Biochemist: A tyrosine on one strand of this target lies beside a stretch of leucine-rich helices. The protein is a CesT family type III secretion system chaperone from Burkholderiaceae, paired with a 64-residue minibinder.

Target sequence: MIYKDVFDRLLDELASAIGMETLKFDDDGFCHITVDNEFPVSIRREHATQRLVILGQIAERLPGTVGQELLTAMLAQGLGPLRDNGIGIGYETSTENLILYRSIPLADLDLERFQATLGNFFETVKGWRQRLQTAQQSPGSAIETRRSDEIQIPSSRLL

Starting binder: HMSLREVLILILEFQQKYFDKEFEDDEAMIKRLRFIMRQARKLPGKNGKKFRAKIESIYKELKQ

A model of the two together, with the target as the first chain:
């Protein structure tokens, strides 16, 4: 509160810079945000390693059918932490969610780099979400399901 | 016989676990990767060949 470590100061600066309300890490070291009312993103602090980890969900499930193009893209993204951009793709078994993640040393971050890193991460998340929605054929994401009350869409697509 | 989807899940979990440093040691990691590679070799057609090539690339990078 009165004392602020480097993680808290950086998060405060980010909140001010992007016009958001005060952002805080919870007791587990996470800050959960939603970008553009659409993209859930979490920022985790790791005191032991002095790193920030950015996590973003790109799908609720792996598509039932995976074509060659999608397979190649996922494998390439999976090696991202070995590449310059540092963004990896993972599968959370307990929720069956597909996620992107990036781990950055705190020493490499100031506000400007933090914003740029988040921006790059968001763009990557957006691209993957669009790709996966197309591959799943049924972005009956909650939005389409809820919008069936407002949009006249035949229910035959349900099966 | 594992499907392509199942093998893909295995490699994605492997990559995440590797980068999160959750393997006990290198031998456990390599044993897991070899298991995944054996499953990928059983996949039919071009997907199996392409998938195997990617896994072998990962193996080479991890051994360096």
């Amino acid at each position: 509160m009165i004392y602020k470590d480097v993680f808290d100061r950086l998060l405060d600066e980010l909140a001010s810079a992007i016009g958001m309300e005060t952002l805080k890490f919870d007791d587990d070291g996470f800050c959960h945000i939603t970008v553009d009312n659409e993209f859930p993103v979490s920022i985790r602090r790791e005191h032991a390693t002095q790193r920030l980890v950015i996590l973003g969900q790109i799908a609720e499930r792996l598509p039932g059918t995976v074509g060659q193009e999608l397979l190649t893209a996922m494998l390439a993204q999976g090696l991202g932490p070995l590449r310059d951009n540092g963004i990896g793709i993972g599968y959370e078994t307990s929720t069956e969610n597909l996620i992107l993640y990036r781990s950055i040393p705190l020493a490499d971050l100031d506000l400007e780099r933090f914003q740029a890193t988040l921006g790059n991460f968001f763009e990557t998340v957006k691209g993957w979400r669009q790709r996966l929605q197309t591959a799943q054929q049924s972005p009956g994401s909650a939005i389409e399901t809820r919008r069936s009350d407002e949009i006249q869409i035949p229910s035959s697509r349900l099966l | 016989h594992m499907s392509l989807r199942e093998v893909l899940i295995l490699i994605l979990e492997f990559q995440q676990k590797y980068f999160d440093k959750e393997f006990e040691d290198d031998e456990a990691m390599i044993k897991r990767l070899r298991f995944i590679m054996r499953q990928a070799r059983k996949l039919p057609g071009k997907n199996g060949k392409k998938f195997r090539a990617k896994i072998e690339s990962i193996y080479k990078e991890l051994k360096q």

How do they meet?

Structural biologist: The binder's first and third helices cover the target's leucines, and the first also reaches that tyrosine, Tyr91. All structures and outcomes here are computed, with no experimental confirmation. Each candidate is compared with the template, the best design so far.

Biochemist: Binder Phe19, on the first helix, rests against target Pro81, Leu82 and Tyr101. What does proline in its place do?

Structural biologist: Predicted affinity falls, and no reliable binding arrangement emerges. Proline removes the aromatic ring and probably disturbs the helix.

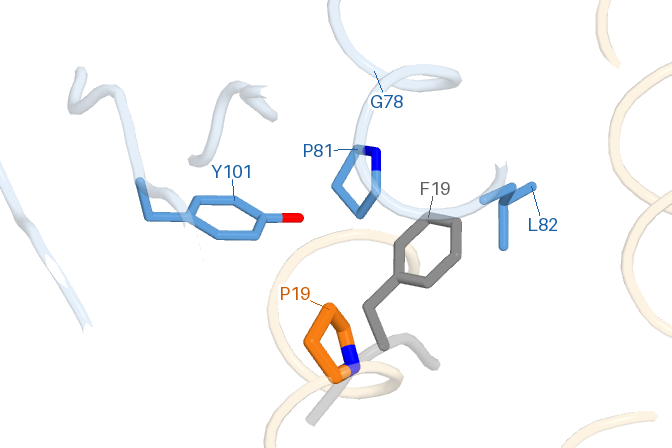
Proline in place of Phe19 near target Pro81, Leu82 and Tyr101, with old side chains gray, new ones orange and target residues blue throughout. The close-ups each come from a single predicted structure, whose polar contacts are dashed; only those that persist from model to model count as bonds in the text.

Biochemist: And tyrosine in place of Phe19, facing the same residues?

Structural biologist: It is predicted to bind worse, with an uncertain placement. The added hydroxyl may be awkward to bury here.

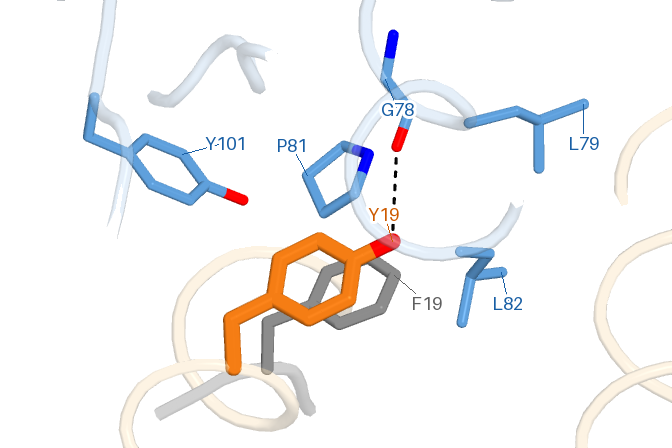
Tyrosine in place of Phe19, near target Pro81, Leu82 and Tyr101.

Biochemist: Binder Arg5 hydrogen-bonds to the backbone of target Leu62 and Pro63, and touches Leu62 and Gly64. What about methionine in its place?

Structural biologist: The modelled interface deteriorates, leaving the binder's position unclear. Methionine's side chain cannot donate hydrogen bonds, which this loop probably favors.

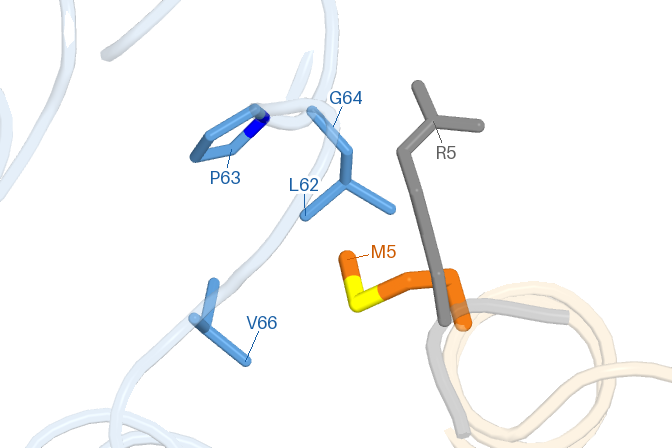
Methionine in place of Arg5, beside target Leu62, Pro63 and Gly64.

Biochemist: Next is asparagine in place of binder Leu8, which nestles among target Leu62, Val66, Leu71 and Met74.

Structural biologist: Predicted affinity falls, with no dependable docking. A short polar amide likely suits that greasy patch poorly.

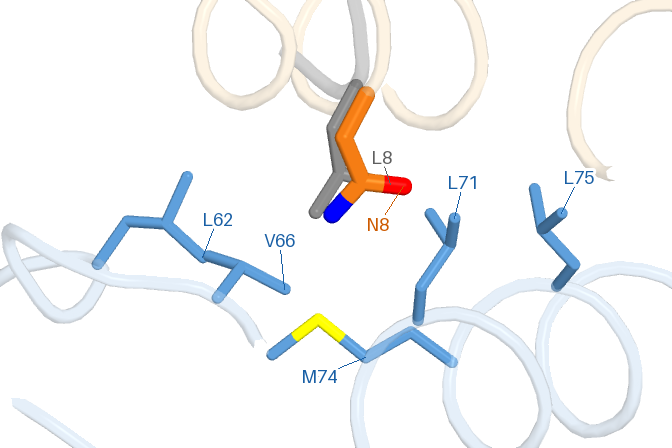
Asparagine in place of Leu8, overlaid on the template's pose near target Leu62, Val66, Leu71 and Met74.

Biochemist: What about tryptophan in place of binder Phe19, against target Pro81, Leu82 and Tyr101?

Structural biologist: This candidate is predicted to bind worse and finds no convincing fit. The double ring may be too bulky, so the starting design remains the template.

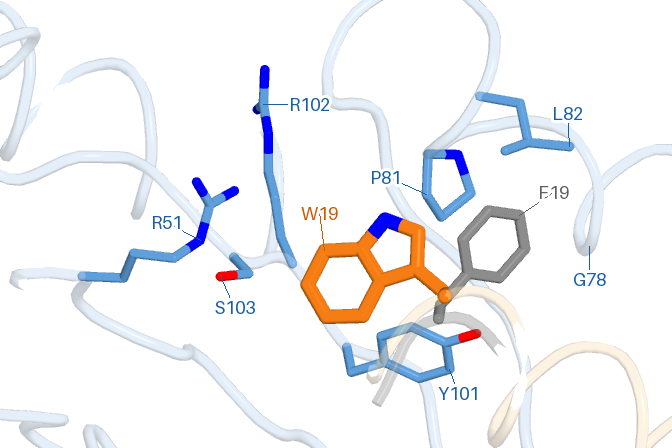
Tryptophan in place of Phe19, near target Pro81, Leu82 and Tyr101.

Biochemist: Now take leucine in place of both binder Ile9, which touches target Leu62 and Tyr91, and third-helix Lys54, which touches target Leu75.

Structural biologist: The modelled interface improves, and both mutations enter the template. Binder Leu9 keeps the same partners, while Leu54 adds target Ala76 and Leu79. Removing a charge from that nonpolar surface plausibly helps, though neither mutation appears alone.

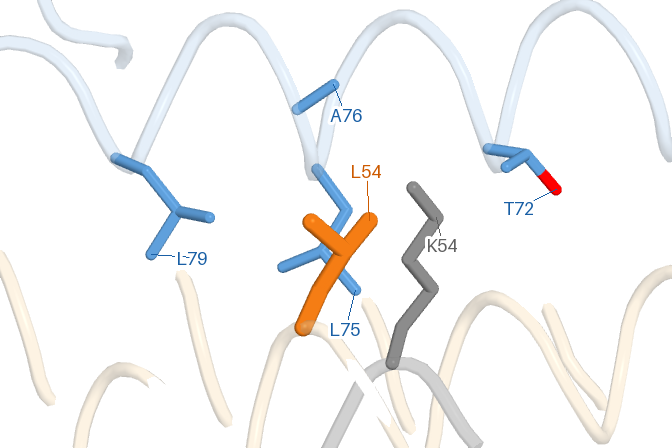
Leucine in place of Lys54, beside target Leu75, Ala76 and Leu79.

Biochemist: Binder Glu61 starts out salt-bridged to target Arg83, but in this template only grazes target Leu82. What does isoleucine in its place do?

Structural biologist: Predicted affinity rises sharply, making this the template. The isoleucine settles against target Leu82, probably a better neighbor for hydrocarbon than for a carboxylate.

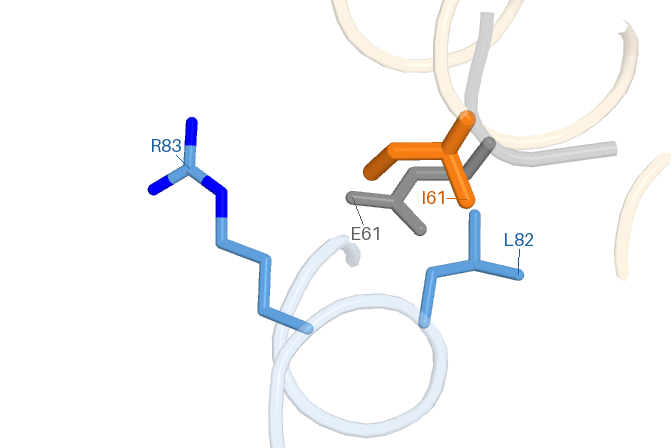
Isoleucine in place of Glu61, near target Leu82 and Arg83.

Biochemist: And leucine in place of binder Ile55, which leans on target Leu75?

Structural biologist: It is predicted to bind much worse, with no trustworthy placement. The contacts don't explain so large an effect, though the altered branching might upset helix packing.

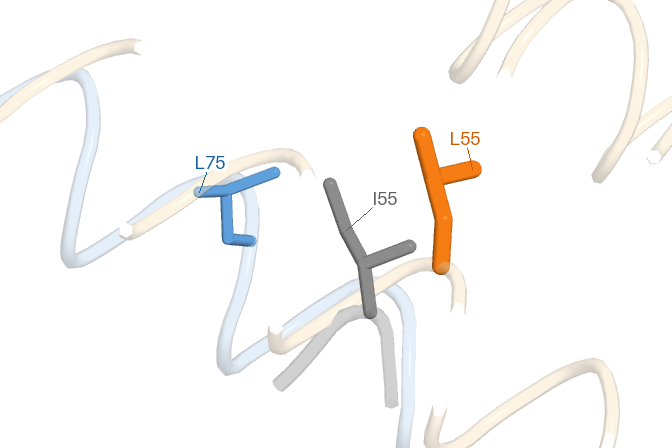
Leucine in place of Ile55, beside target Leu75.

Biochemist: Binder Gln15 hydrogen-bonds to the backbone of target Gly78. What happens with methionine in its place?

Structural biologist: The modelled interface improves, and the mutation is carried forward. Methionine gives up that bond and lies against target Leu82, suggesting that nonpolar contact is worth more here.

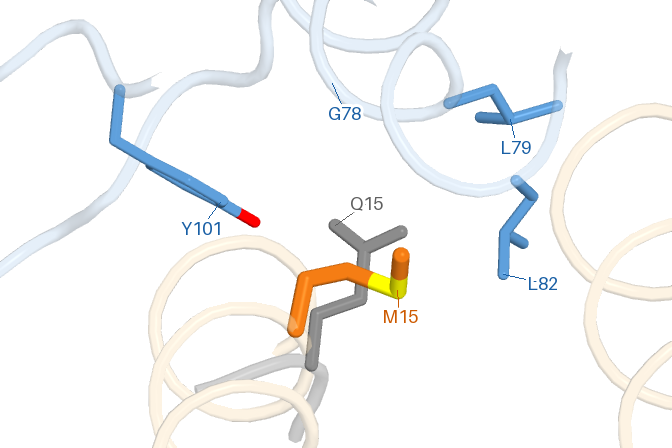
Methionine in place of Gln15, near target Gly78, Leu79 and Leu82.

Biochemist: Next come phenylalanine in place of binder Leu9, which touches target Leu62 and Tyr91, and serine in place of Gln16, which touches target Gly90 and bonds to Tyr91's backbone.

Structural biologist: Predicted affinity falls. Phenylalanine keeps both partners, but serine makes no lasting contact. It may be too short to reach the strand, although either mutation could be responsible.

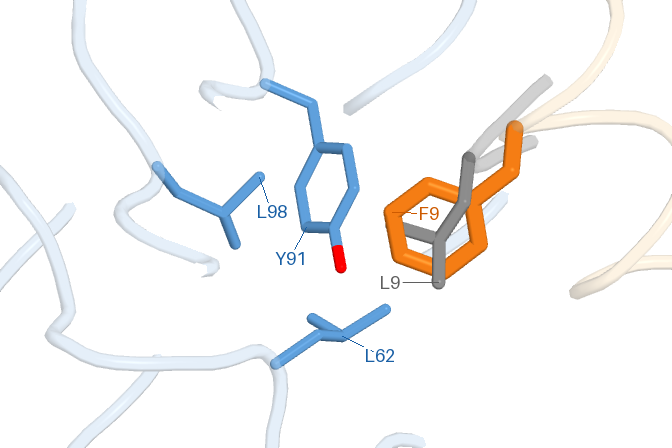
Phenylalanine in place of Leu9, near target Leu62, Tyr91 and Leu98.

Biochemist: Binder Phe51 spans target Leu71, Thr72 and Leu75. How does leucine fare in its place?

Structural biologist: The modelled interface deteriorates markedly. Leucine reaches only target Leu75, and binder Leu8 loses target Met74 and Leu75. The broad ring seems to support the surrounding packing.

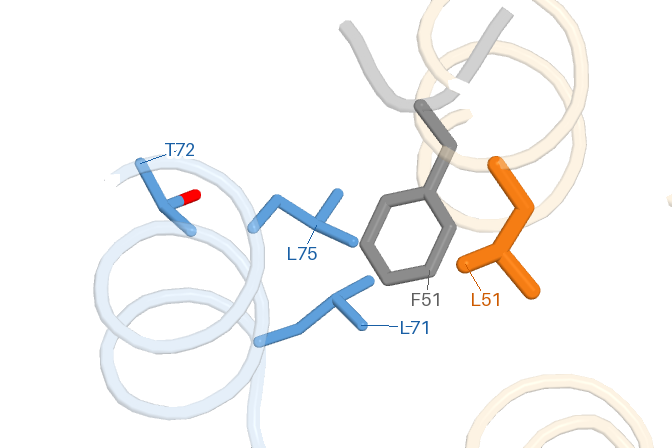
Leucine in place of Phe51, beside target Leu71, Thr72 and Leu75.

Biochemist: What about tyrosine in place of binder Ile11, which touches target Leu75, with leucine in place of Phe19, against target Pro81, Leu82 and Tyr101?

Structural biologist: The pair is predicted to bind far worse. Tyrosine keeps target Leu75 and adds a hydrogen bond to Gly78's backbone, while leucine loses Leu82. Losing the ring may matter, but the effects cannot be separated.

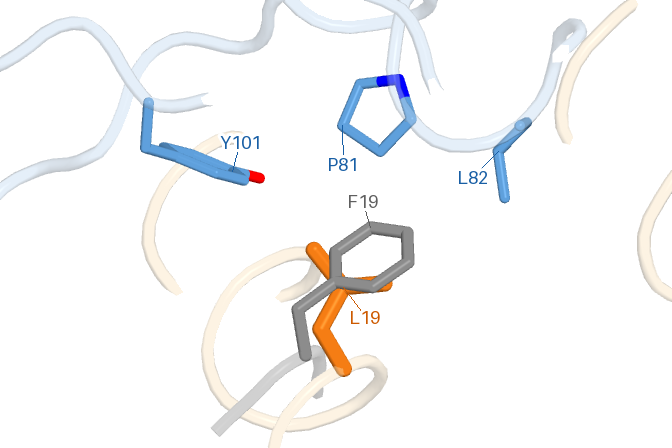
Leucine in place of Phe19, near target Pro81, Leu82 and Tyr101.

Biochemist: Binder Leu8 now contacts target Leu71, Met74 and Leu75. What does valine do in its place?

Structural biologist: Predicted affinity falls steeply. Valine retains both leucines but misses target Met74, so being nonpolar is apparently insufficient without the reach.

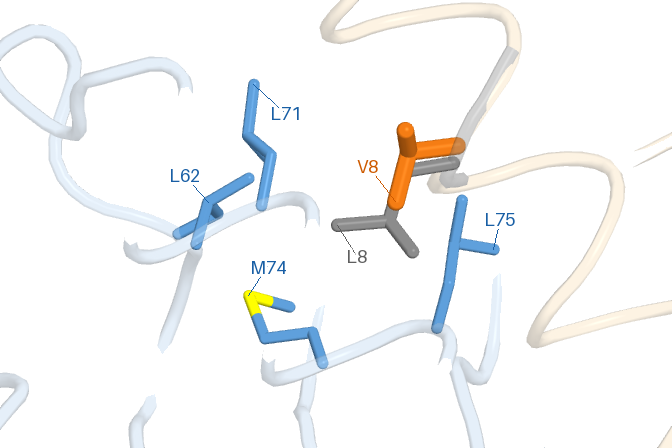
Valine in place of Leu8, near target Leu71, Met74 and Leu75.

Biochemist: Take phenylalanine in place of binder Arg5, which bonds to target Leu62's backbone near target Arg61, plus valine in place of Ile58, which touches target Leu79 and Leu82.

Structural biologist: The modelled interface deteriorates badly, and the docking becomes uncertain. Losing arginine's hydrogen bond may outweigh any relief from neighboring positive charges, echoing the methionine result, though valine could contribute.

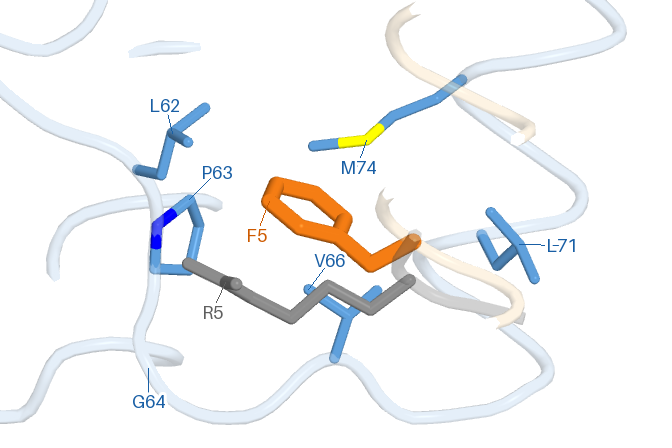
Phenylalanine in place of Arg5, near target Leu62, Pro63 and Gly64.

Biochemist: And asparagine in place of binder Leu4, which touches target Gln68, with aspartate in place of Glu13, which hydrogen-bonds to target Thr93?

Structural biologist: That candidate is predicted to bind much worse, with no credible arrangement. Asparagine sacrifices nonpolar surface and aspartate may fall short of the threonine; either could explain it.

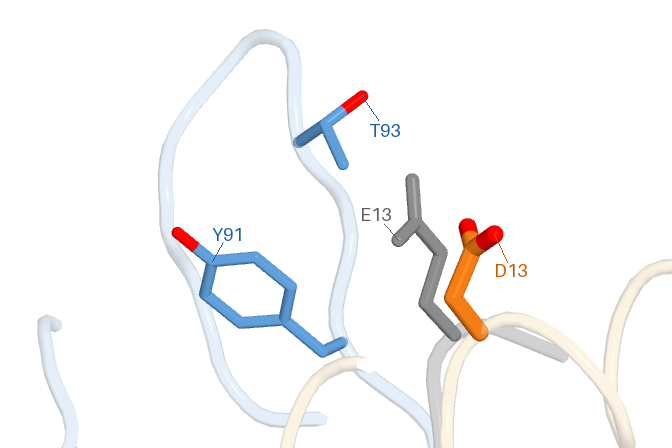
Aspartate in place of Glu13, near target Tyr91 and Thr93.

Biochemist: What about phenylalanine in place of binder Leu8, among target Leu71, Met74 and Leu75?

Structural biologist: Predicted affinity falls. The ring keeps all three and adds target Leu62, so contacts alone don't explain it. Given asparagine and valine too, this spot seems to prefer leucine's size and shape.

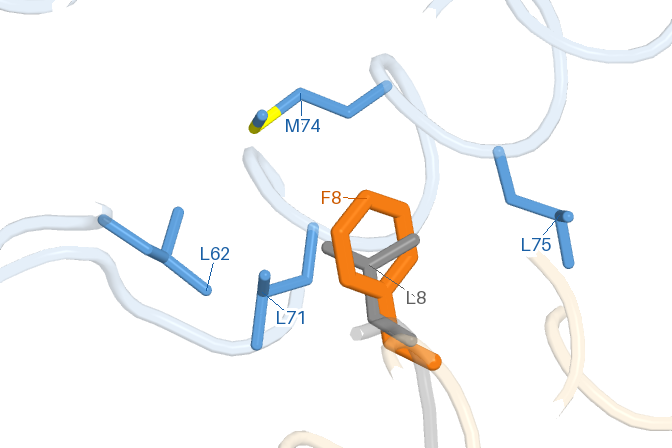
Phenylalanine in place of Leu8, near target Leu62, Leu71, Met74 and Leu75.

Biochemist: Consider arginine in place of binder Gln16, which meets target Gly90 and Tyr91's backbone, with alanine in place of Ile58, against target Leu79 and Leu82.

Structural biologist: Predicted affinity rises, and both join the template. Arginine preserves the backbone bond and adds a salt bridge to target Glu92, while alanine keeps only Leu79. Binder Leu12 also gains contact with target Tyr91. Fuller coverage of the strand may help, but neither mutation can take sole credit.

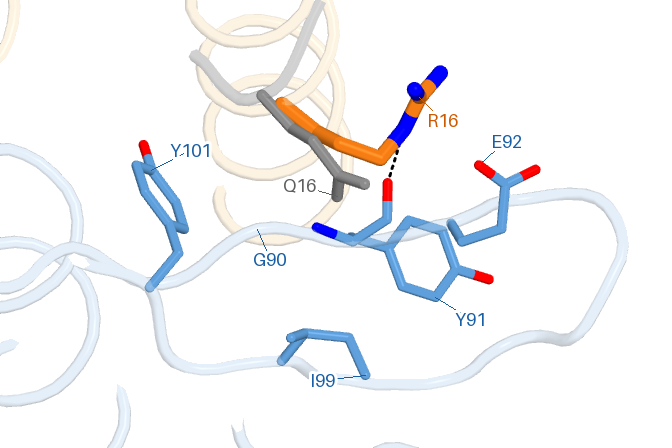
Arginine in place of Gln16, near target Gly90, Tyr91 and Glu92.

Biochemist: What of lysine in place of binder Leu9, against target Leu62 and Tyr91, plus leucine in place of Arg16, which bonds to target Tyr91 and Glu92?

Structural biologist: Predicted affinity is essentially unchanged, so the template stays. Lysine keeps both partners, presumably through its hydrocarbon stem. Leucine loses the polar bonds but touches target Gly90, Glu92, Ile99 and Tyr101. Packing may substitute for the salt bridge, unless the mutations offset each other.

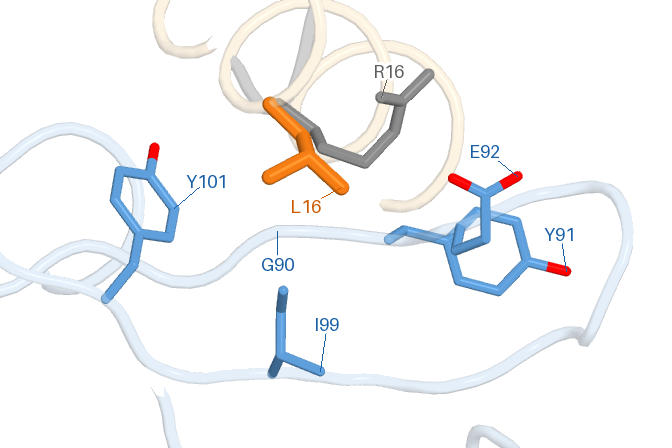
Leucine in place of Arg16, near target Gly90, Glu92, Ile99 and Tyr101.

Biochemist: Which design comes out best?

Structural biologist: The one carrying Leu9, Met15, Arg16, Leu54, Ala58 and Ile61. It is predicted to bind far better than the start, with a confidently modelled interface.

Final binder: HMSLREVLLLILEFMRKYFDKEFEDDEAMIKRLRFIMRQARKLPGKNGKKFRALIESAYKILKQ

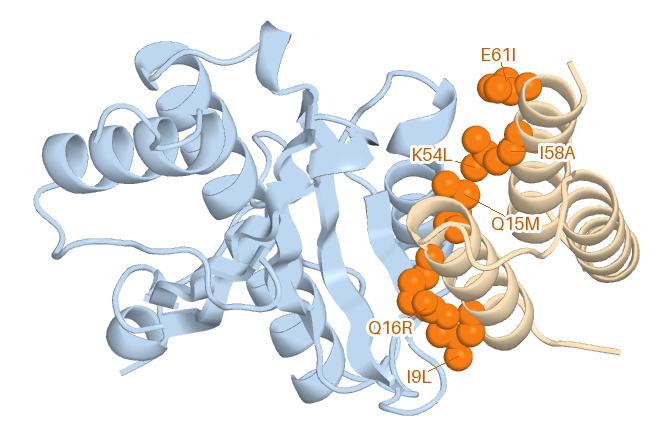
The final complex, with the target pale blue, the binder pale orange and side chains that differ from the start as orange spheres.

Biochemist: So what does this target want from a binder?

Structural biologist: The predictions favor closely fitted nonpolar side chains over the target's helices: binder Leu8 and Phe51 around target Leu71 and Leu75, Ile55 and probably Leu54 on Leu75, and Met15 and Ile61 on Leu82. Binder position 19 prefers phenylalanine, finally beside target Val53, Tyr101 and Ser103.

At the margins, they favor binder Arg5 bonding to target Leu62's backbone and, less certainly, Glu13 reaching target Thr93. Binder position 16 seems to need enough length to cover the strand around target Tyr91, while positions 9 and 58 appear more accommodating. They disfavor proline at binder position 19, polar groups in the greasy center, shrinking Leu8 or Phe51, and enlarging Leu8 or Phe19.